# Reshaping an antibody against a HigA2-like domain

The starting design is an antibody Fv, a pair of variable domains, set against a HigA2-like helix-turn-helix domain-containing protein from Paraglaciecola. Every structure and binding outcome here comes from a model, and none has been measured.

Target: MNLSYDNIFDAVSESPEQALLDKKCSDLMIEIHGMLDLKNAPIKTIVQALGLTPEQARKLAKGKTEKFSFYELQTFVERLSPCIK

Starting design: VH: EVQLQESGPSLVKPSQTLSLTCSVTGDSVSRGLWSWIRKFPGNKLEYMGYILSSGSTRYHPSLKSRISITRDTSKNQYYLQLNSVTTEDTATYYCASNPRGVWGAGTTVTVSS VL: DIVLTQSPATLSVTPGDSVSLSCRASQSVSVFLHWYQQKSHESPRLLIKYADTRASGIPSRFSGSGSGTDFTLSINSVETEDFGMYFCQQNRYFPRTFGGGTKLEIK

Co-folded model of the target and the binder:
Amino acid sequence: MNLSYDNIFDAVSESPEQALLDKKCSDLMIEIHGMLDLKNAPIKTIVQALGLTPEQARKLAKGKTEKFSFYELQTFVERLSPCIK
Amino acid sequence: EVQLQESGPSLVKPSQTLSLTCSVTGDSVSRGLWSWIRKFPGNKLEYMGYILSSGSTRYHPSLKSRISITRDTSKNQYYLQLNSVTTEDTATYYCASNPRGVWGAGTTVTVSS
Amino acid sequence: DIVLTQSPATLSVTPGDSVSLSCRASQSVSVFLHWYQQKSHESPRLLIKYADTRASGIPSRFSGSGSGTDFTLSINSVETEDFGMYFCQQNRYFPRTFGGGTKLEIK
Repeated sequence: MNLSYDNIFDAVSESPEQALLDKKCSDLMIEIHGMLDLKNAPIKTIVQALGLTPEQARKLAKGKTEKFSFYELQTFVERLSPCIK
Repeated sequence: EVQLQESGPSLVKPSQTLSLTCSVTGDSVSRGLWSWIRKFPGNKLEYMGYILSSGSTRYHPSLKSRISITRDTSKNQYYLQLNSVTTEDTATYYCASNPRGVWGAGTTVTVSS
Repeated sequence: DIVLTQSPATLSVTPGDSVSLSCRASQSVSVFLHWYQQKSHESPRLLIKYADTRASGIPSRFSGSGSGTDFTLSINSVETEDFGMYFCQQNRYFPRTFGGGTKLEIK
């Protein structure tokens, strides 16, 4: 399933390396959406779940994946996953 | 280039609070993710916790009742506070920027009477 | 906690040998497994991120492979500066955990 947030796929990648990174970030965004339902979640819920500022949460909810590094998106997946004790 | 440097006491008595400072140059502590990691005698590494750009933290469950990670963006520093230490907290403490793979040199803290 | 089991504990080799170091996770961590090197009296140094991607400035003789539970760090033609400790680390699940390490030493 492709998720569309504020033209997250509008940018044409300049190189194969950039295109691969864009795909990896998009794949993580799809995973995050499956875990948190970013389209419908209240901003306060995103803030609390991911440890974001309200401004950051709004950007994520709008699908502005370019504002987040691959490492940040992976940390969000970690935070949404069960803690393994 | 990003550099991290730990500072604080090398000897702390049992039941006291261990307080360490990480001084960062070459990047801002207001961005990214900043970690504390410790290495016990015997080379065992433990990821203690982190602080995010938002100020949100996450702590190892075994430390959650005793640990605090905070920052001061005006000084470009972040801090570890570990309360009620025992001899089992004797370790080398590192601050780290894990996405960059950059660690400080480490500071050895001995907990002993 | 996700347990990362590294083997062997110690690996004795002559410069020029090629070696493989193993890291096995107690449950899948996908590709979120990273490799660090720590030489005596030095900070840990990131070698491989996300199982197979060399960090900036890391020589091509280092490579990583694997996903899920079984991961390998390979060093092709060991050089004298490569001796030291090697740790794997996962950040798929919290708490983030490290392996027990493999010591690479001169034979």

Numbering runs sequentially along each chain, without an antibody numbering scheme.

The Fv straddles the target helix that carries Tyr71, Gln74, Thr75, Glu78 and Arg79. The heavy chain's second binding loop, CDR-H2, meets target Arg79 and the region around Gly51. The light chain's third loop, CDR-L3, pairs arginines with target Glu31 and Glu78 and lies along the tail around Ile84. Each variant is built on, and compared with, the best design so far: the incumbent.

## CDR-H2 and the target's tail

Does binding rise with arginine in place of heavy-chain Tyr50 and glutamine in place of heavy-chain Ser54?

Prediction: no, it falls. In the incumbent, Tyr50 hydrogen-bonds to target Arg79, while Ser54 bonds to the backbone of target Gly51 and rests against Leu52. The variant has no reliable pose. Arginine may repel Arg79, and glutamine may be too long for serine's niche.

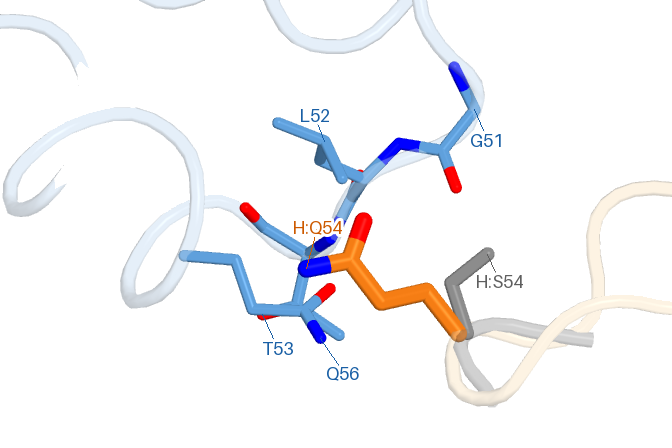
Glutamine in place of heavy-chain Ser54, overlaid on the earlier pose near target Gly51, Leu52 and Gln56, with old side chains gray, new ones orange and target residues blue. Each close-up shows one of several predicted models, with close polar atoms joined by dashes; a bond that most other predictions lack is treated as absent in the text.

Do methionine in place of light-chain Tyr93 and threonine in place of light-chain Phe94 affect binding?

Prediction: they seem to, and binding weakens. Tyr93 lies against target Ser81 and Ile84. Phe94 covers target Glu78 and forms a backbone hydrogen bond with Ile84. No convincing pose emerges without the two rings, whose broad surfaces may help seat the tail.

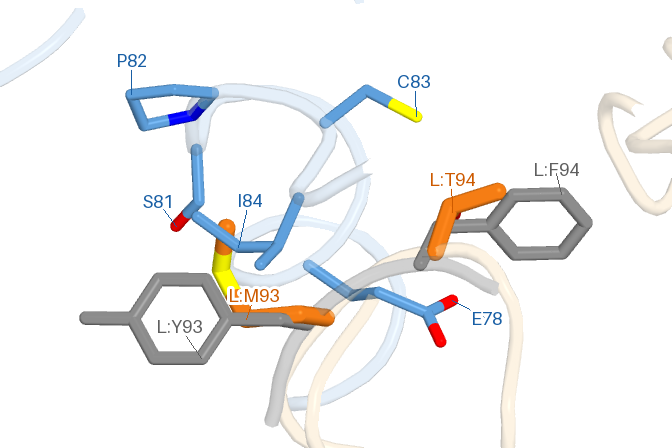
Methionine and threonine in place of light-chain Tyr93 and Phe94, overlaid on the earlier pose beside target Glu78, Ser81 and Ile84.

## Along the central helix

Do isoleucine in place of heavy-chain Leu33 and aspartate in place of heavy-chain Pro99 reduce affinity?

Prediction: no, affinity seems to increase. Ile33 keeps leucine's contacts with target Tyr71 and Thr75 and also reaches Glu72. Asp99 still touches Tyr71 and adds a hydrogen bond to target Ser69, which proline's side chain cannot make. Either could contribute, and both join the incumbent.

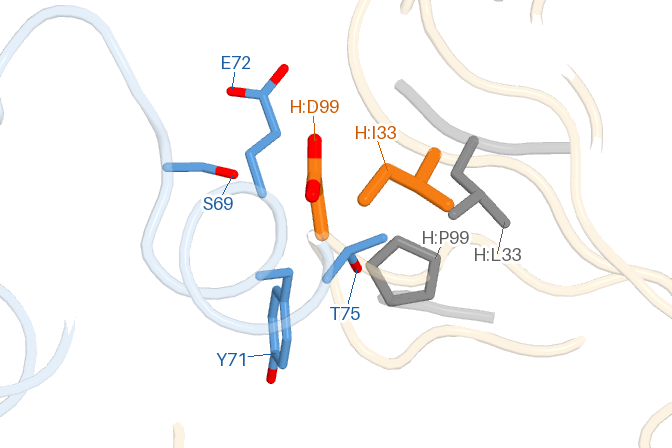
Isoleucine and aspartate in place of heavy-chain Leu33 and Pro99, with target Ser69, Tyr71, Glu72 and Thr75.

Does binding rise with aspartate in place of heavy-chain Ser56 and valine in place of heavy-chain Gly101?

Prediction: yes, it rises. Position 56 stays against target Gly51, and its hydrogen bond to Arg79 becomes a salt bridge, a pairing of opposite charges. Heavy-chain Arg58 gains a salt bridge to target Glu78, though it also sits near the like-charged Arg79. Position 101 makes no steady contact before or after. Charge pairing is a plausible explanation, but an indirect effect of valine remains possible. Both changes are kept.

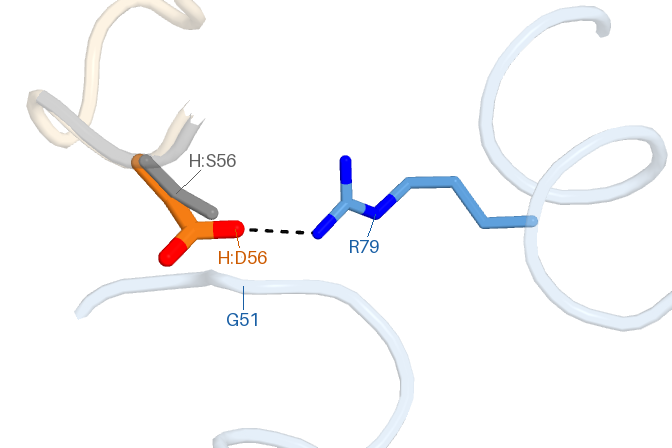
Aspartate in place of heavy-chain Ser56, with target Gly51 and Arg79.

Does glutamine in place of light-chain Phe32 affect binding?

Prediction: it seems to, and binding improves. Phenylalanine touches target Leu28 and Gln74, whereas glutamine touches only Gln74. Light-chain Tyr50 now reaches target Lys24 and Leu28, and heavy-chain Tyr50 settles against Glu78. Meanwhile, light-chain Asn91 loses its backbone bond to Gln74, and light-chain Arg96 stops packing against Glu78. A slimmer, polar residue may let its neighbors fit better. Gln32 is carried forward.

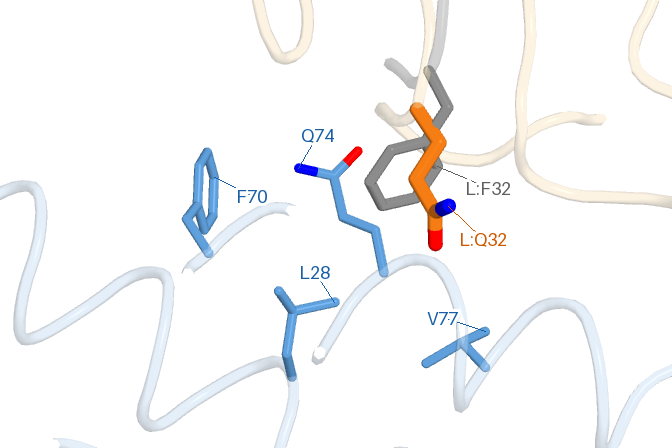
Glutamine in place of light-chain Phe32, with target Leu28, Phe70, Gln74 and Val77.

Do lysine in place of heavy-chain Asn98 and leucine in place of light-chain Arg96 reduce affinity?

Prediction: yes, affinity seems to drop sharply. Both original residues touch and hydrogen-bond to target Tyr71, and Arg96 also bonds to Thr75 and pairs with Glu78. Leucine cannot supply those polar links, and lysine is longer than asparagine and charged. The variant finds no dependable pose, perhaps because this network is disrupted.

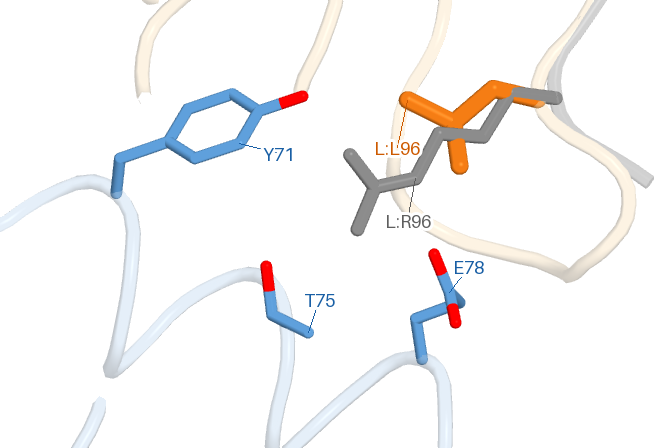
Leucine in place of light-chain Arg96, overlaid on the earlier pose near target Tyr71, Thr75 and Glu78.

## Around Arg79 and the flanking helices

Does binding rise with histidine in place of heavy-chain Asp56 and arginine in place of light-chain Thr53?

Prediction: no, it falls steeply. The Fv adopts a different pose. Asp56's salt bridge to target Arg79 gives way to a histidine hydrogen bond with Gln74. Thr53 bonds to target Lys24, but Arg53 only grazes target Thr45. Removing an acid beside one positive residue and adding a base beside another may disfavor the original arrangement.

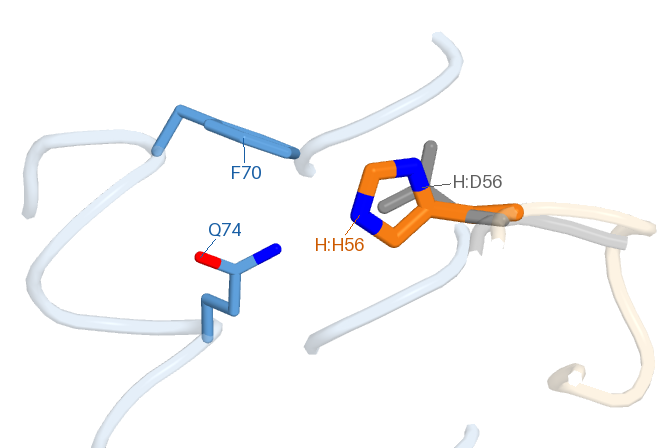
Histidine in place of heavy-chain Asp56 near target Phe70 and Gln74, with the old binder overlaid on the new pose.

Do alanine in place of heavy-chain Tyr50 and valine in place of heavy-chain Ser53 affect binding?

Prediction: they seem to, and binding weakens greatly. Tyr50 now rests on target Thr75 and Glu78 and hydrogen-bonds to Glu78 and Arg79, while Ser53 bonds to target Gln56. Both replacements lack a hydroxyl, and alanine also gives up the ring. Those losses may explain why no clear pose appears.

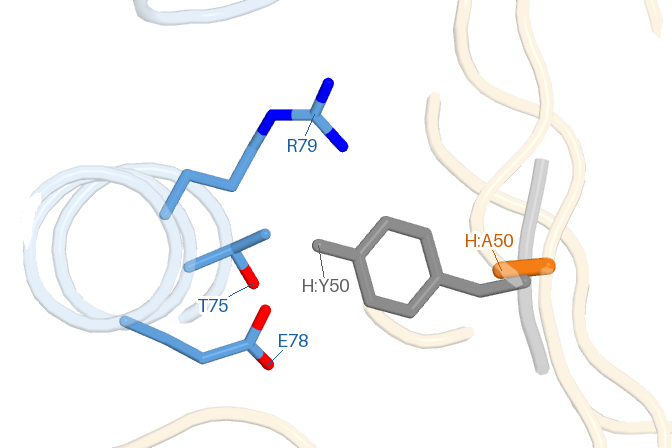
Alanine in place of heavy-chain Tyr50, overlaid on the earlier pose near target Thr75, Glu78 and Arg79.

Do glycine in place of heavy-chain Ser53 and leucine in place of light-chain Phe94 reduce affinity?

Prediction: yes, apparently by a wide margin. Glycine has no side chain to bond with target Gln56. Leucine remains hydrophobic but lacks the flat face that Phe94 lays on target Glu78. The pose becomes uncertain, and either change could be responsible.

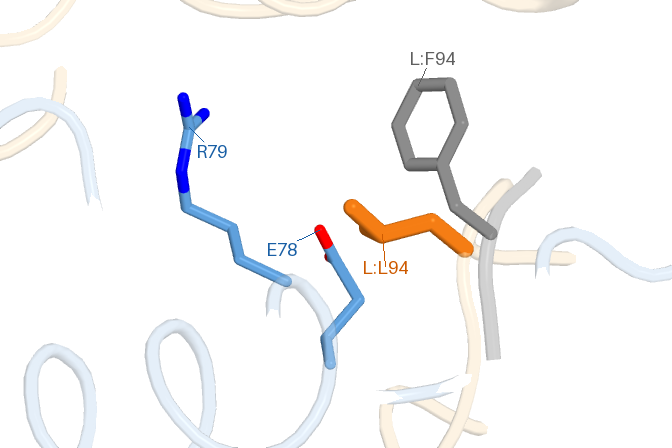
Leucine in place of light-chain Phe94, overlaid on the earlier pose near target Glu78 and Arg79.

Does binding rise with glutamine in place of heavy-chain Arg58 and valine in place of light-chain Arg92?

Prediction: no, it falls a long way. Arg58 pairs with target Glu78. Arg92 pairs with target Glu31, leans on Val77 and hydrogen-bonds to Ser81. No trustworthy pose remains, suggesting that losing two salt bridges outweighs any relief of repulsion between Arg58 and target Arg79.

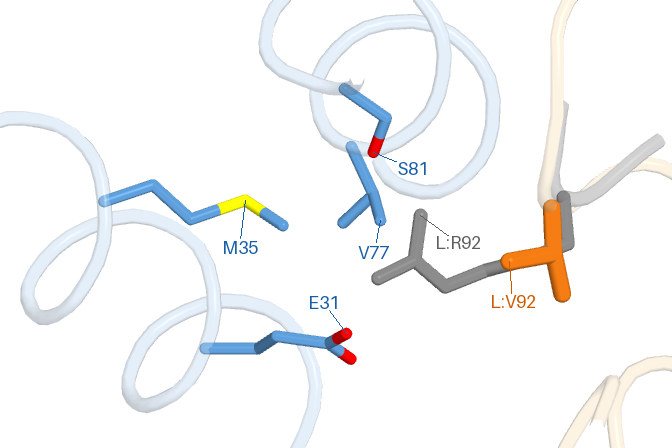
Valine in place of light-chain Arg92, overlaid on the earlier pose near target Glu31, Met35, Val77 and Ser81.

Does glutamine in place of heavy-chain Tyr50 affect binding?

Prediction: it seems to, and binding weakens severely. This change alone leaves the model without a settled pose. Glutamine can form hydrogen bonds, but probably cannot match tyrosine's combination of a ring against target Thr75 and Glu78 and a hydroxyl reaching Glu78 and Arg79. That reading also fits the arginine and alanine variants.

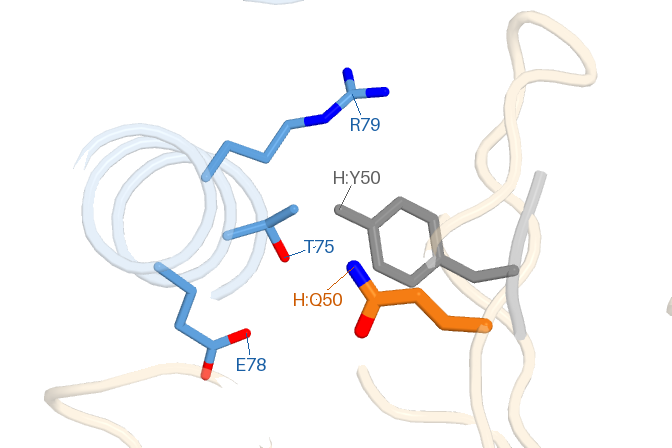
Glutamine in place of heavy-chain Tyr50, with target Thr75, Glu78 and Arg79.

## Near Ser69, Gln74 and Glu78

Does leucine in place of light-chain Gln32 reduce affinity?

Prediction: yes, affinity seems to decrease. Leucine keeps the contact with target Gln74 and adds Phe70, and light-chain Asn91 gains packing against Gln74. However, light-chain Tyr50 loses its packing against target Leu28 and Gln74. As with phenylalanine, a hydrophobic residue here may gain contact at a neighbor's expense.

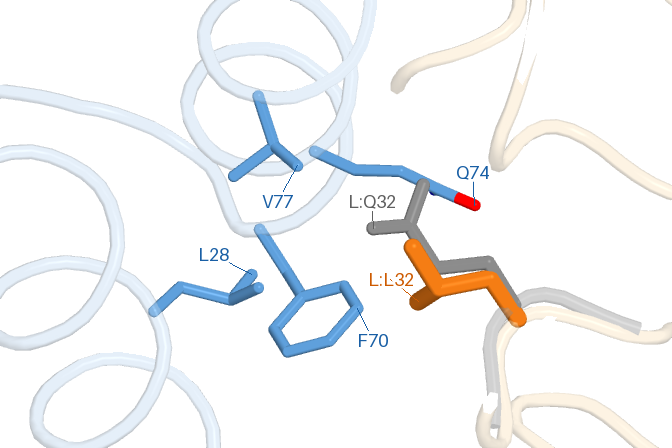
Leucine in place of light-chain Gln32, with target Leu28, Phe70, Gln74 and Val77.

Does binding rise with proline back in place of heavy-chain Asp99?

Prediction: no, it falls markedly. Asp99 hydrogen-bonds to target Ser69, despite lying near the like-charged Glu72. Proline removes that bond and constrains the backbone, and no firm pose results. This isolates aspartate's value in the incumbent. The starting design does hold a pose with proline, so the effect probably depends on the other changes.

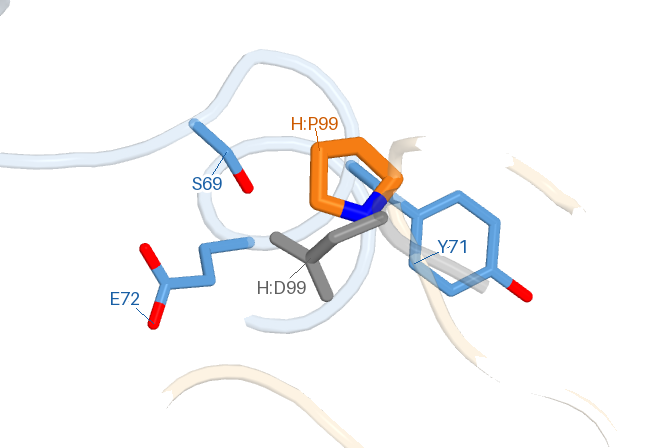
Proline in place of heavy-chain Asp99, overlaid on the earlier pose near target Ser69, Tyr71 and Glu72.

Do glutamate in place of heavy-chain Asp56 and threonine in place of light-chain Arg96 affect binding?

Prediction: they seem to, and binding becomes much weaker. Glutamate preserves the charge facing target Arg79 but adds length beside Gly51. Threonine lacks arginine's charge and reach toward target Tyr71, Thr75 and Glu78. The pose is unresolved, and the pairing hides whether glutamate alone would be tolerated.

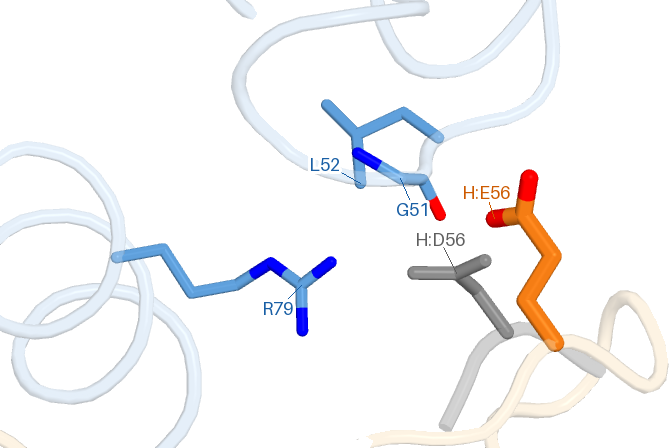
Glutamate in place of heavy-chain Asp56, overlaid on the earlier pose near target Gly51, Leu52 and Arg79.

## CDR-L3 and its neighbors

Do arginine in place of light-chain Asn91 and leucine in place of light-chain Pro95 reduce affinity?

Prediction: yes, affinity seems to fall substantially. Asn91 hydrogen-bonds to target Gln74 in the incumbent, while Pro95 merely brushes target Cys83 and Ile84. The variant cannot be placed with confidence. Arginine may crowd the site, or losing proline may reshape the loop.

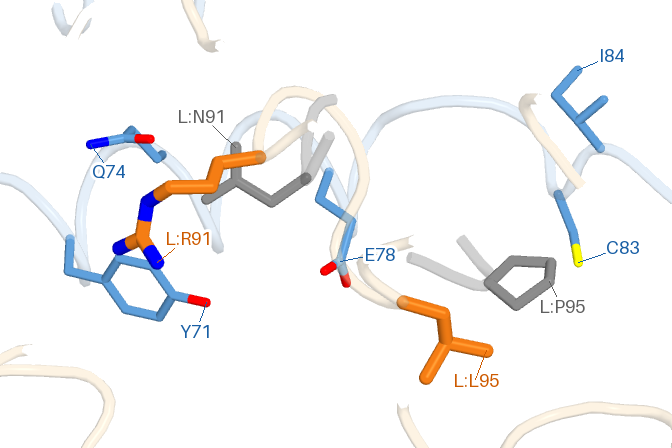
Arginine and leucine in place of light-chain Asn91 and Pro95, overlaid on the earlier pose near target Gln74, Cys83 and Ile84.

Does binding rise with lysine in place of light-chain Arg92?

Prediction: no, it falls. Lysine keeps the salt bridge to target Glu31 but loses the packing against Val77 and the hydrogen bond to Ser81. Charge appears to be only part of the job, since arginine's broad tip can serve several partners at once.

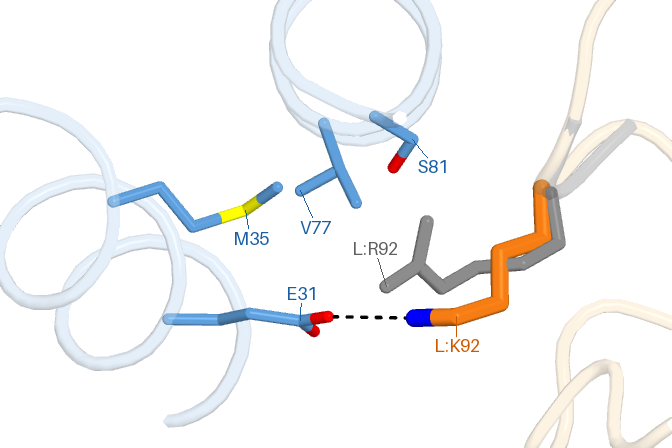
Lysine in place of light-chain Arg92, with target Glu31, Met35, Val77 and Ser81.

Do methionine in place of heavy-chain Gly32 and leucine in place of light-chain Tyr93 affect binding?

Prediction: they seem to, and binding weakens considerably. Gly32 only skims target Glu72, while Tyr93 lies against target Ser81 and Ile84. No credible pose forms. Methionine may add unwelcome bulk, and leucine may cover the tail less well than a ring.

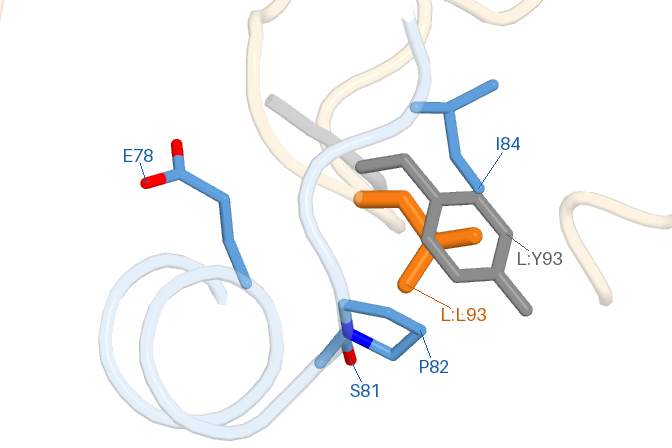
Leucine in place of light-chain Tyr93, overlaid on the earlier pose near target Ser81, Pro82 and Ile84.

Do arginine in place of light-chain Tyr50 and valine in place of light-chain Phe94 reduce affinity?

Prediction: yes, affinity seems to decrease sharply. The pose changes. Tyr50 spans target Lys24, Leu28, Phe70 and Gln74, but Arg50 ends up against Cys83. Val94 scarcely reaches target Glu78 and lacks Phe94's backbone bond to Ile84. Removing both rings may loosen two separate footholds.

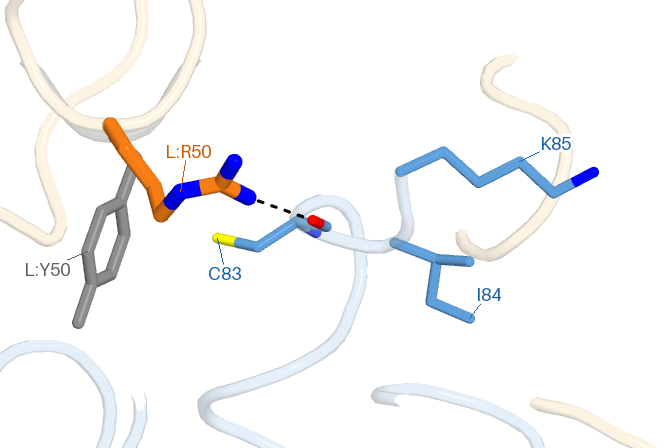
Arginine in place of light-chain Tyr50 near target Cys83, Ile84 and Lys85, with the old binder overlaid on the new pose.

## What the target wants

The best design carries heavy-chain Ile33, Asp56, Asp99 and Val101 with light-chain Gln32. It is predicted to bind far better than the starting design, with moderate confidence in the modelled interface.

Final design: VH: EVQLQESGPSLVKPSQTLSLTCSVTGDSVSRGIWSWIRKFPGNKLEYMGYILSSGDTRYHPSLKSRISITRDTSKNQYYLQLNSVTTEDTATYYCASNDRVVWGAGTTVTVSS VL: DIVLTQSPATLSVTPGDSVSLSCRASQSVSVQLHWYQQKSHESPRLLIKYADTRASGIPSRFSGSGSGTDFTLSINSVETEDFGMYFCQQNRYFPRTFGGGTKLEIK

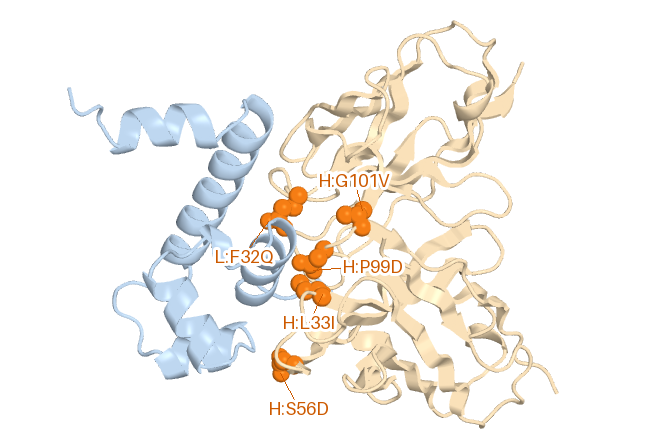
The final complex, with the target pale blue, the binder pale orange and side chains that differ from the start as orange spheres.

Single changes give the clearest guidance. The predictions favor heavy-chain Tyr50 across target Thr75, Glu78 and Arg79, and heavy-chain Asp99 beside target Ser69. They also favor arginine over lysine at light-chain 92, linking target Glu31, Val77 and Ser81, and polar glutamine over phenylalanine or leucine at light-chain 32.

Paired changes offer more tentative support for heavy-chain Ile33 against the central helix, heavy-chain Asp56 facing target Arg79, and heavy-chain Arg58 and light-chain Arg96 facing target Glu78. The same goes for small hydroxyl side chains at heavy-chain 53 and 54 and aromatic rings at light-chain 50, 93 and 94.

Overall, the predictions favor matched charges supported by well-placed rings and hydrogen bonds. They argue against adding positive charge beside target Lys24 or Arg79, stripping out the interface's tyrosines and arginines, or assuming that more hydrophobic contact makes a better fit.